Biochemist: The target is a DUF982 domain-containing protein from Phyllobacteriaceae.

Target sequence: MPLKPRQPATAPERIVAVAVRFKGLTVTLPAPARHGDVLHPLHDFTGCVLGGEDQGFLTSTGRFVDRKHAVDIARAAGQIETPRWPPDLYSEDLW

Starting binder: DEKKEIKKILKKLLKQLLDLVEENGGDSELTFRVTFEKTGGHVSFTVTSKKIKATYYDADNNIVKSKEAGVDDIDEIADWFLEIAEEQ

The predicted pose of the binder on its target:
């Protein structure tokens, strides 16, 4: 059990939520939500299909990272060893 | 026109998250965020089986406004969000 307080500045960065960017908005969803929960209605109502750079994750420091960069972060934080579908991270790797 | 599309997407997302809350025992809550890329402000939505609370934070992370509604009144939350979004 850790005896010292954990703070964002001293903790390793980690993946904390799925995130999707569209129309000037970033939508961030925690477990157990997945990217499809936004992508499906986005496609259904607008026909929009997002590129990979707009499908990503929120990190513990508040930044958006795409699926490829998220692999590096999640591995460095000990959240995964190998993604199921390289070179990309999917929420299924985490929950 | 774009506002109507965003409203439909937001309402569908909220309904899906309500279903997830129910699937996870009904006592859980989910908090998700919509960030306005142009200004840096955000709205945080907290969804439970009974209610939805939305809180608007400005770019300096100050709480500015909030709205709470029952799960049958998603339109109220969505319309409130669109008012905030229009000011961005």
């Amino acid at each position: 059990m850790p005896l010292k307080p954990r703070q964002p500045a001293t903790a390793p960065e980690r993946i904390v939520a799925v995130a999707v960017r569209f129309k000037g908005l970033t939508v961030t969803l925690p477990a157990p939500a997945r990217h499809g929960d936004v992508l499906h209605p986005l496609h259904d109502f607008t026909g929009c299909v997002l590129g990979g750079e707009d499908q990503g994750f929120l990190t513990s420091t508040g930044r958006f990272v795409d699926r490829k960069h998220a692999v590096d972060i999640a591995r460095a934080a000990g959240q995964i060893e190998t993604p199921r579908w390289p070179p990309d991270l999917y929420s299924e790797d985490l929950w | 026109d774009e506002k109507k599309e965003i409203k439909k997407i937001l309402k569908k997302l909220l309904k899906q998250l309500l279903d997830l809350v129910e699937e996870n025992g009904g006592d859980s809550e989910l908090t998700f965020r919509v960030t306005f890329e142009k200004t840096g402000g955000h709205v945080s939505f907290t969804v439970t089986s009974k209610k939805i609370k939305a809180t608007y934070y400005d770019a300096d992370n100050n709480i500015v406004k909030s709205k709470e509604a029952g799960v049958d009144d998603i339109d109220e939350i969505a319309d409130w969000f669109l008012e905030i979004a229009e000011e961005q």

Structural biologist: All the structures and binding effects here are computed predictions, not laboratory measurements.

Biochemist: How does the binder fare with Glu2 to Met and Glu37 to Arg?

Structural biologist: It is predicted to fare far worse. Glu2, in the binder's helix, only grazes target Lys23, while Glu37, in a loop, hydrogen-bonds to target Gly24 and Thr26. The mutant cannot be placed reliably on the target, and this pair alone cannot tell us which replacement is responsible.

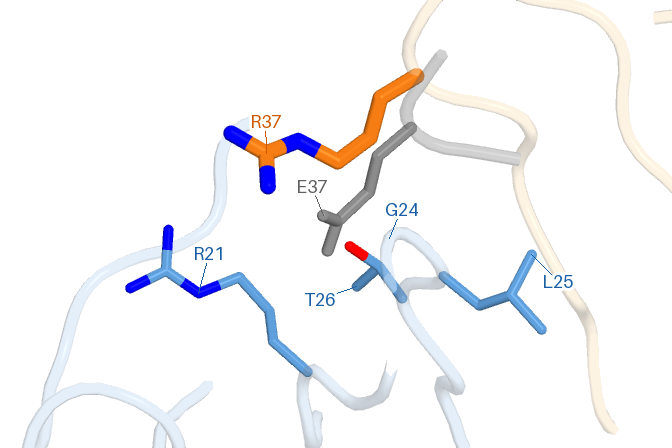
Glu37 to Arg near target Arg21, Gly24, Leu25 and Thr26, with the old side chain gray, the new one orange and the target's residues blue. Here and below, any dashes link polar atoms that lie close in one sampled model; a bond that most other predictions lack is treated as absent in the text.

Biochemist: Would you expect Leu30 to Lys with Phe32 to Tyr to loosen the hold?

Structural biologist: Yes, the predicted hold loosens greatly. Both sit on the binder's strand. Tyr32 still meets target Leu29, and Lys30, like the leucine, hardly reaches the target's loop at Ala31. But the binder's helix loses contacts, including Glu5's salt bridge to target Lys23. Perhaps the added polarity unsettles a greasy surface.

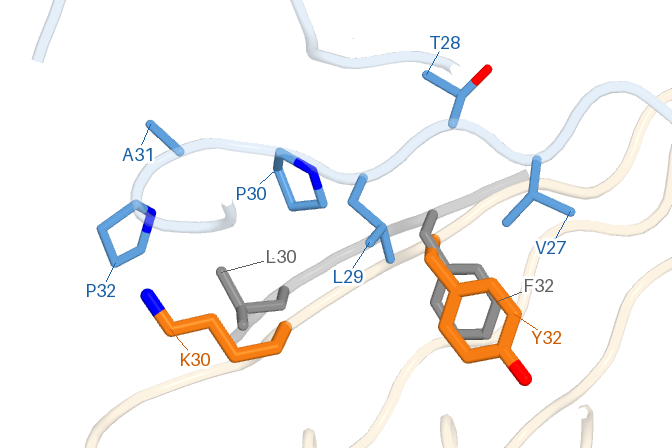
Leu30 to Lys and Phe32 to Tyr beside target Leu29, Pro30, Ala31 and Pro32.

Biochemist: Would Arg33 to Trp, Thr35 to Ile and Phe36 to Met disrupt binding?

Structural biologist: No, predicted binding looks undisturbed. Positions 33 and 35 keep their backbone hydrogen bonds to Thr28 and Thr26 of the target's strand. Trp33 adds contact with target Leu3, Pro5 and Leu58, and Ile35 leans on Thr26, but Met36 largely gives up the phenylalanine's contact with target Leu25. Gains and losses may cancel.

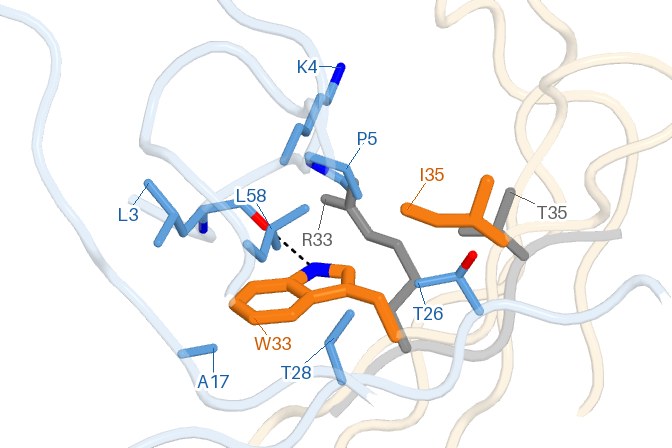
Arg33 to Trp and Thr35 to Ile with target Leu3, Pro5, Thr26, Thr28 and Leu58.

Biochemist: I'm tempted to drop Ile9 to Leu from the panel. Would I miss a better binder?

Structural biologist: No, drop it; predicted binding declines sharply. From the binder's helix, Ile9 nestles against target Phe22, Leu42 and Phe45. Leucine keeps Leu42 and picks up Pro41, but loses both aromatic rings. The two side chains are isomers, so this hydrophobic patch seems sensitive to where the branch lies.

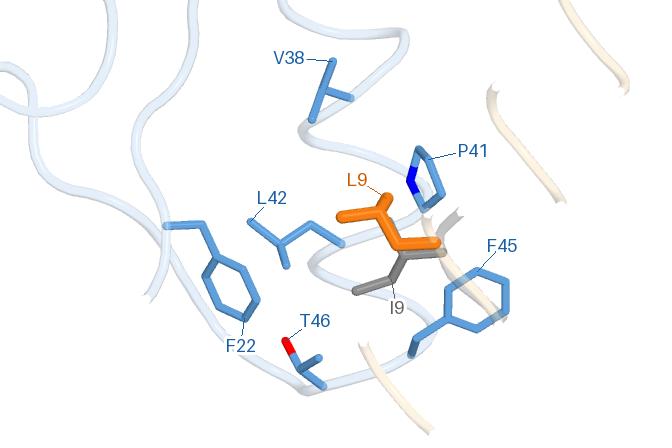
Ile9 to Leu among target Phe22, Pro41, Leu42 and Phe45.

Biochemist: How does Glu37 to Arg alone compare with the baseline?

Structural biologist: About equally, in the prediction. Arginine keeps the backbone bond to target Gly24 and loses the hydrogen bond to Thr26. It also lies against target Arg21, where added contact may offset the repulsion of like charges. The first mutant's collapse therefore points to Met2, or to the combination.

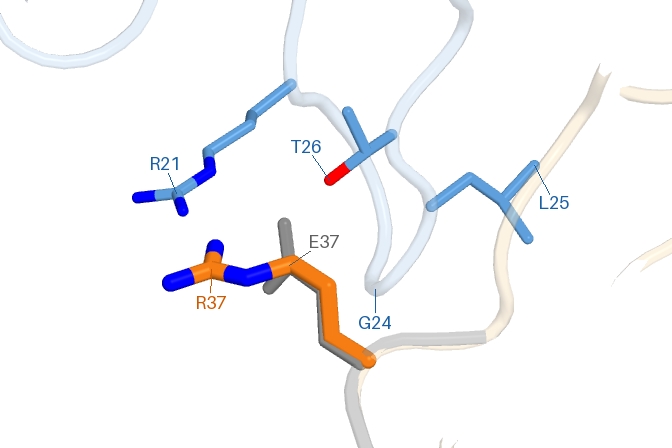
Glu37 to Arg beside target Arg21, Gly24, Leu25 and Thr26.

Biochemist: Would Ile9 to Tyr with Thr35 to Ser loosen the hold?

Structural biologist: Yes, greatly, according to the model. Ser35 preserves the strand pairing. Tyr9 hydrogen-bonds to the backbone of target Val38 but loses Phe22 and Phe45, and the binder's Leu13 comes away from target Asp37 and Val38. That resembles the Leu9 mutant, so I suspect the bulky ring, though serine may contribute.

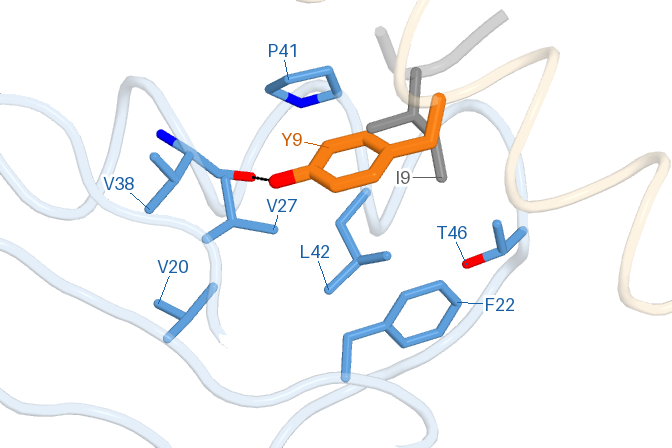
Ile9 to Tyr among target Phe22, Val38, Pro41 and Leu42.

Biochemist: Would Leu13 to Asp disrupt binding?

Structural biologist: Yes, predicted binding is severely disrupted, with no dependable arrangement of the complex. Leu13, a helical turn beyond Ile9, rests against target Leu29, Asp37 and Val38. A carboxylate there would be costly to strip of water and would face another negative charge.

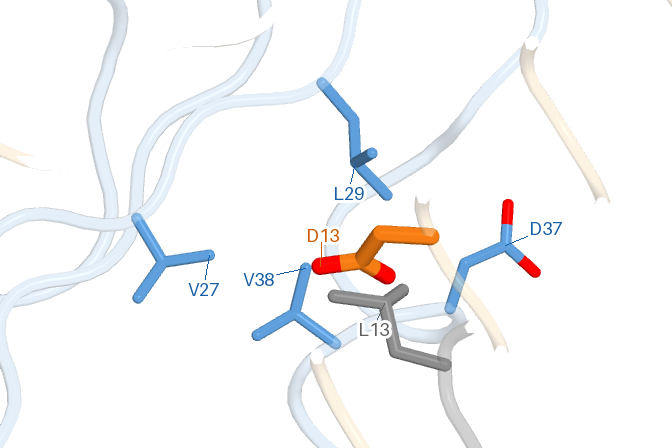
Leu13 to Asp near target Val27, Leu29, Asp37 and Val38.

Biochemist: Would I miss a better binder by dropping Glu2 to Asp, Leu13 to Val and Leu30 to Phe?

Structural biologist: No, that mutant is predicted to bind far worse. Asp2 gains a salt bridge to target Lys23, and Phe30 reaches target Pro32. However, the shorter Val13 only brushes leucine's former partners, and the binder's Ile9 loses target Phe45. An underfilled interface is plausible, but no replacement is isolated.

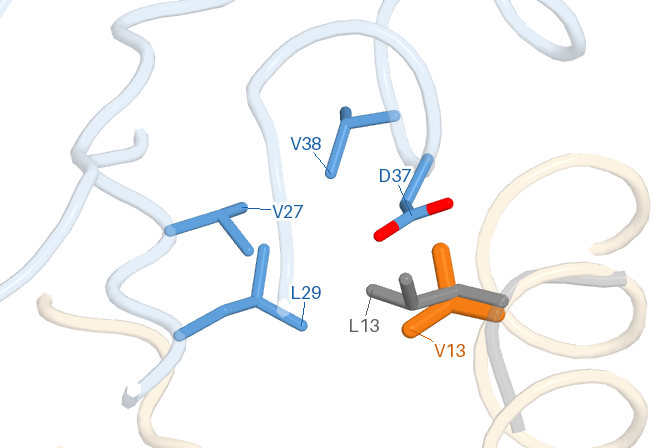
Leu13 to Val facing target Leu29, Asp37 and Val38.

Biochemist: How does Glu37 to Lys fare?

Structural biologist: Far worse, by prediction. Lysine keeps target Gly24 but loses Leu25 and the hydrogen bond to Thr26, while the binder's Glu5 and Ile6 lose target Lys23 and Leu25, respectively. Since arginine is tolerated, positive charge alone cannot explain it; the lost contact with Leu25 may matter more.

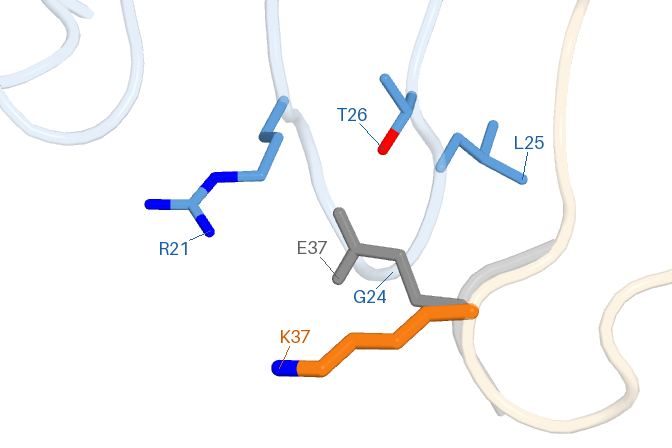
Glu37 to Lys near target Arg21, Gly24, Leu25 and Thr26.

Biochemist: Would you expect Glu37 to Asn to loosen the hold?

Structural biologist: No, the predicted hold tightens. Asparagine retains glutamate's contacts with target Gly24, Leu25 and Thr26 and adds hydrogen bonds to the backbone of Gly24 and Thr26. A short amide can both donate and accept, which seems to suit this exposed strand edge. The Asn37 mutant becomes the baseline.

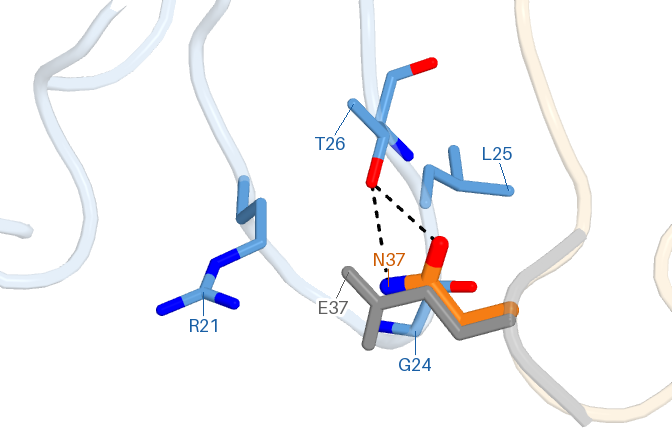
Glu37 to Asn beside target Gly24, Leu25 and Thr26.

Biochemist: Would Leu13 to Lys disrupt binding?

Structural biologist: Yes, severely; the model finds no convincing way to dock it. In this baseline Leu13 sits against target Val38. Lysine might seem a partner for target Asp37, but both charges have now fared badly here, suggesting that the site needs a nonpolar side chain.

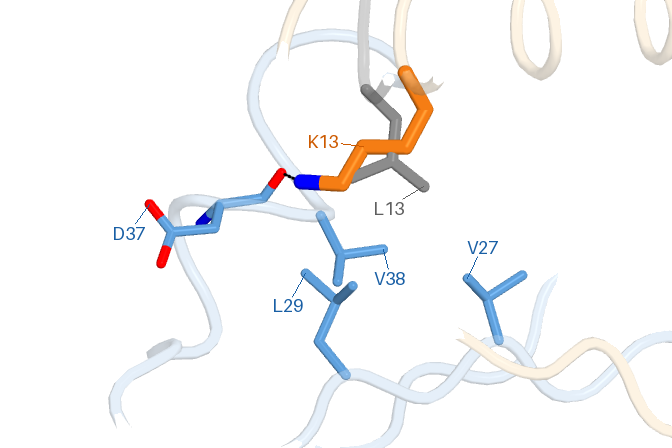
Leu13 to Lys near target Val27, Leu29, Asp37 and Val38.

Biochemist: Would dropping Ile9 to Ser, Lys12 to Trp and Thr35 to Gln cost me a better binder?

Structural biologist: No, predicted binding falls steeply, and the binder's placement is uncertain. In the baseline, Lys12 lies on target Pro41 and Thr35 pairs with target Thr26. Serine is too small and polar to fill Ile9's hydrophobic patch, a likely cause, although the other replacements may share the blame.

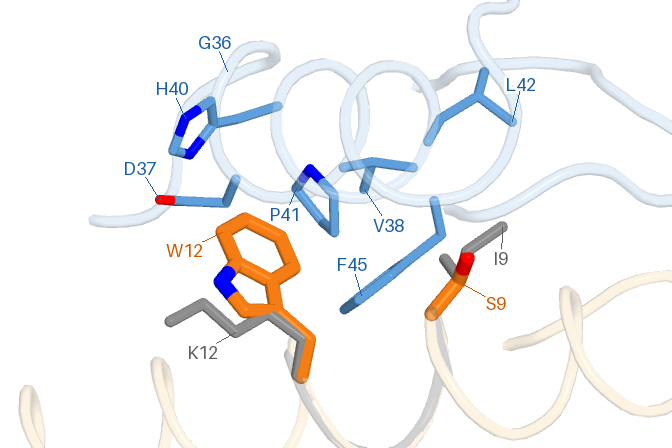
Ile9 to Ser and Lys12 to Trp, laid onto the baseline's pose, near target Val38, Pro41, Leu42 and Phe45.

Biochemist: How do Lys12 to Val, Leu13 to Pro and Leu20 to Phe fare together?

Structural biologist: The prediction is far worse. Val12 adds target Phe45 to Pro41, and Phe20 meets target Pro32 as leucine does. Pro13 trades target Val38 for Leu29, and the binder's Ile9 loses Phe45. Proline lacks the backbone hydrogen a helix needs, so distortion is a reasonable guess.

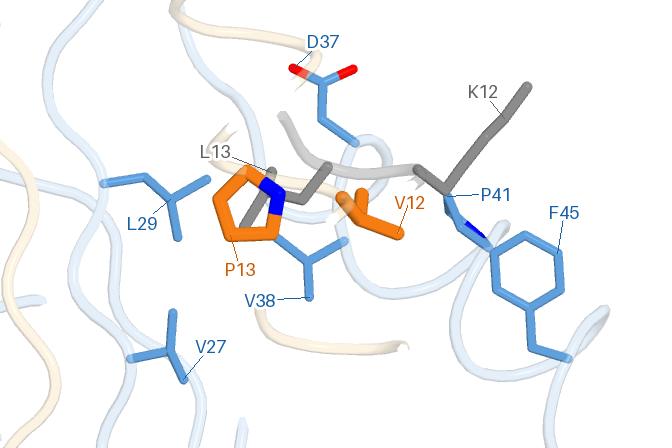
Lys12 to Val and Leu13 to Pro facing target Leu29, Val38, Pro41 and Phe45.

Biochemist: Would Thr31 to Asp loosen the hold?

Structural biologist: No, the modelled hold is about the same. Either side chain at this strand position only skims target Pro30, so the new charge probably stays in water. The baseline keeps threonine.

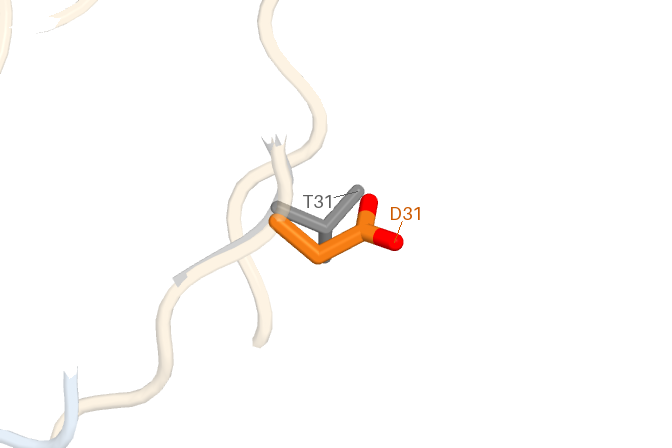
Thr31 to Asp, with no target residue close enough to be drawn.

Biochemist: Would Lys8 to Arg with Leu13 to Tyr disrupt binding?

Structural biologist: Yes, badly, in the prediction. Arg8 lies on target Phe45 as lysine does. Tyr13 spreads across target Val27, Leu29, Val38 and Pro41 and hydrogen-bonds to Val38's backbone. Yet the binder's Glu5 and Ile6 lose target Lys23, and Ile9 loses target Phe22. The larger ring may lever the helix out of place.

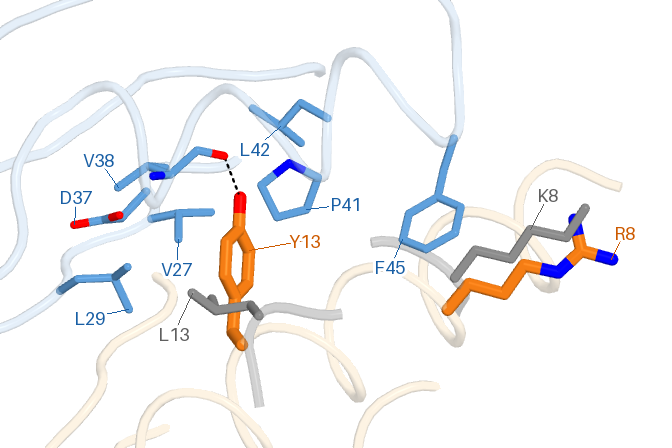
Lys8 to Arg and Leu13 to Tyr with target Val27, Leu29, Val38, Pro41 and Phe45.

Biochemist: I'm tempted to drop Glu5 to Arg, Lys8 to Asn and Lys12 to Arg. Would I miss a better binder?

Structural biologist: Yes, keep it; it is predicted to bind better. Along the binder's helix, Arg5 gives up the salt bridge to target Lys23 but retains Thr46, and Asn8 still touches target Phe45. Arg12 covers target Pro41 and Phe45 and forms a salt bridge with Asp44. That is an attractive explanation, though the credit belongs to the set. All three enter the baseline.

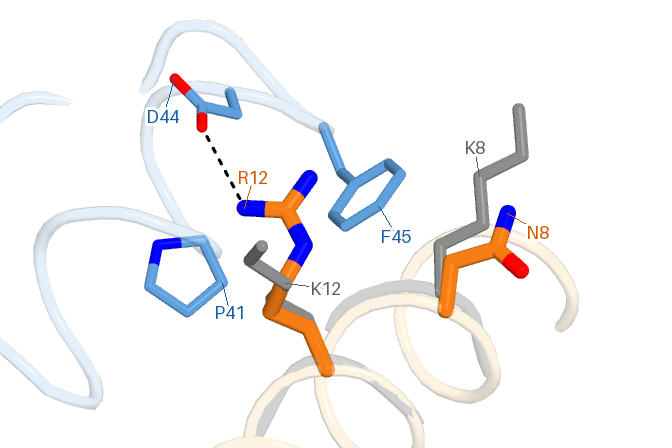
Lys8 to Asn and Lys12 to Arg beside target Pro41, Asp44 and Phe45.

Biochemist: How does Thr35 to Ile alone fare against that baseline?

Structural biologist: About equally, the model suggests. Isoleucine keeps the backbone pairing with target Thr26 and adds side-chain contact there, while the binder's Ile6 and Leu13 shed some contacts. Both threonine and isoleucine are beta-branched and suit a strand. The baseline stays.

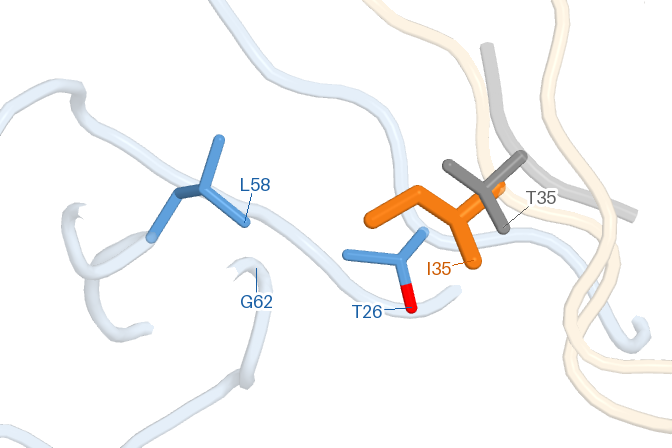
Thr35 to Ile near target Thr26, Leu58 and Gly62.

Biochemist: Would Arg33 to Lys loosen the hold?

Structural biologist: No, the expected hold is essentially unchanged, and Arg33 stays. Lysine keeps the backbone bond to target Thr28 and rests against that residue. With tryptophan also tolerated in an earlier combination, this position seems to work mainly through its backbone.

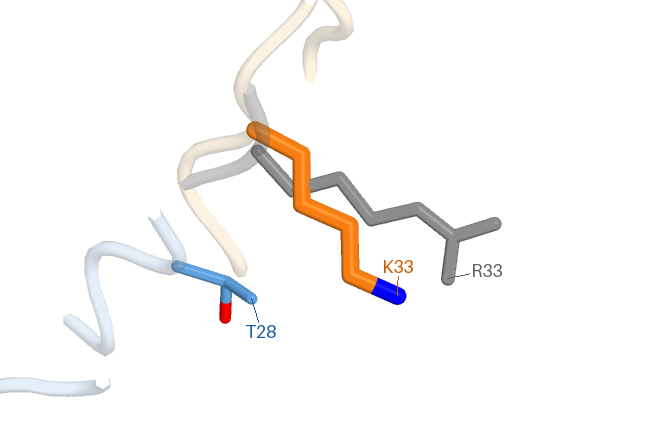
Arg33 to Lys beside target Thr28.

Biochemist: Would Val34 to Ile with Thr35 to Ile disrupt binding?

Structural biologist: No, it enhances predicted binding. Ile34 meets target Leu25 and Val27, as valine does, and Ile35 again leans on target Thr26. The binder's Arg33 gains target Leu58, while its helix loses some contacts. Since Ile35 alone changes little, Ile34 appears to matter, by itself or with its neighbor, perhaps because its extra carbon fills the space better. Both are carried forward.

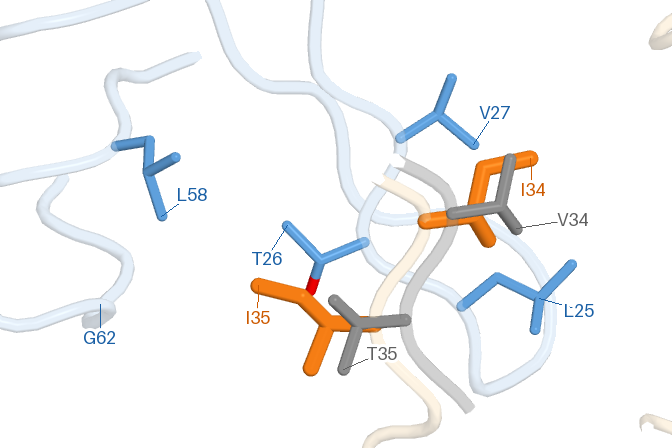
Val34 to Ile and Thr35 to Ile against target Leu25, Thr26, Val27 and Leu58.

Biochemist: Which design is best overall?

Structural biologist: That last mutant, which carries Arg5, Asn8, Arg12, Ile34, Ile35 and Asn37. It is predicted to bind far better than the starting binder, with a confidently modelled interface.

Final binder: DEKKRIKNILKRLLKQLLDLVEENGGDSELTFRIIFNKTGGHVSFTVTSKKIKATYYDADNNIVKSKEAGVDDIDEIADWFLEIAEEQ

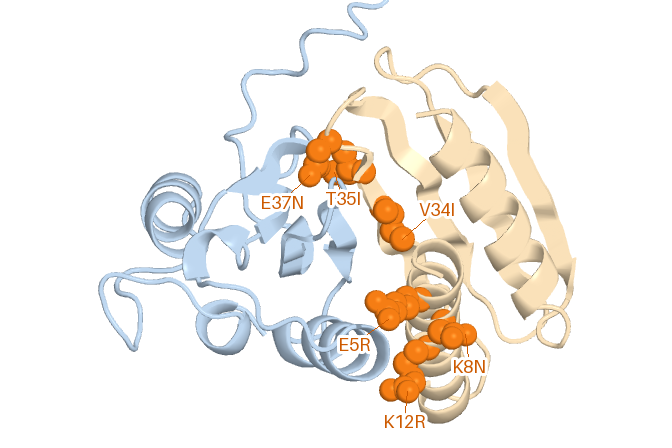
The final complex, with the target pale blue, the binder pale orange and the side chains that differ from the start as orange spheres.

Biochemist: What does this target want from a binder?

Structural biologist: The predictions favor a helix laid against the target's helix, and a strand paired with the target's strand. On the binder's helix, they favor Ile9 against target Leu42 and Phe45, and Leu13 against target Val38. Beside these, Arg12 reaches target Asp44, and is favored in company with Arg5 and Asn8.

On the binder's strand, positions 33 and 35 supply backbone hydrogen bonds and allow some side-chain variety. Hydrophobic Phe32, Ile34 and Phe36 cover the target's Leu29, Val27 and Leu25, and a short amide at binder position 37 secures the end of the pairing.

The predictions argue against charge at binder position 13, lysine at 37, and reshaping Ile9, even to leucine. Mutants with valine, proline or tyrosine at 13, or with Lys30 and Tyr32 together, also fare poorly, though those involve several replacements at once. Extra local contacts are no guarantee of better predicted binding when the rest of the helix loses its fit.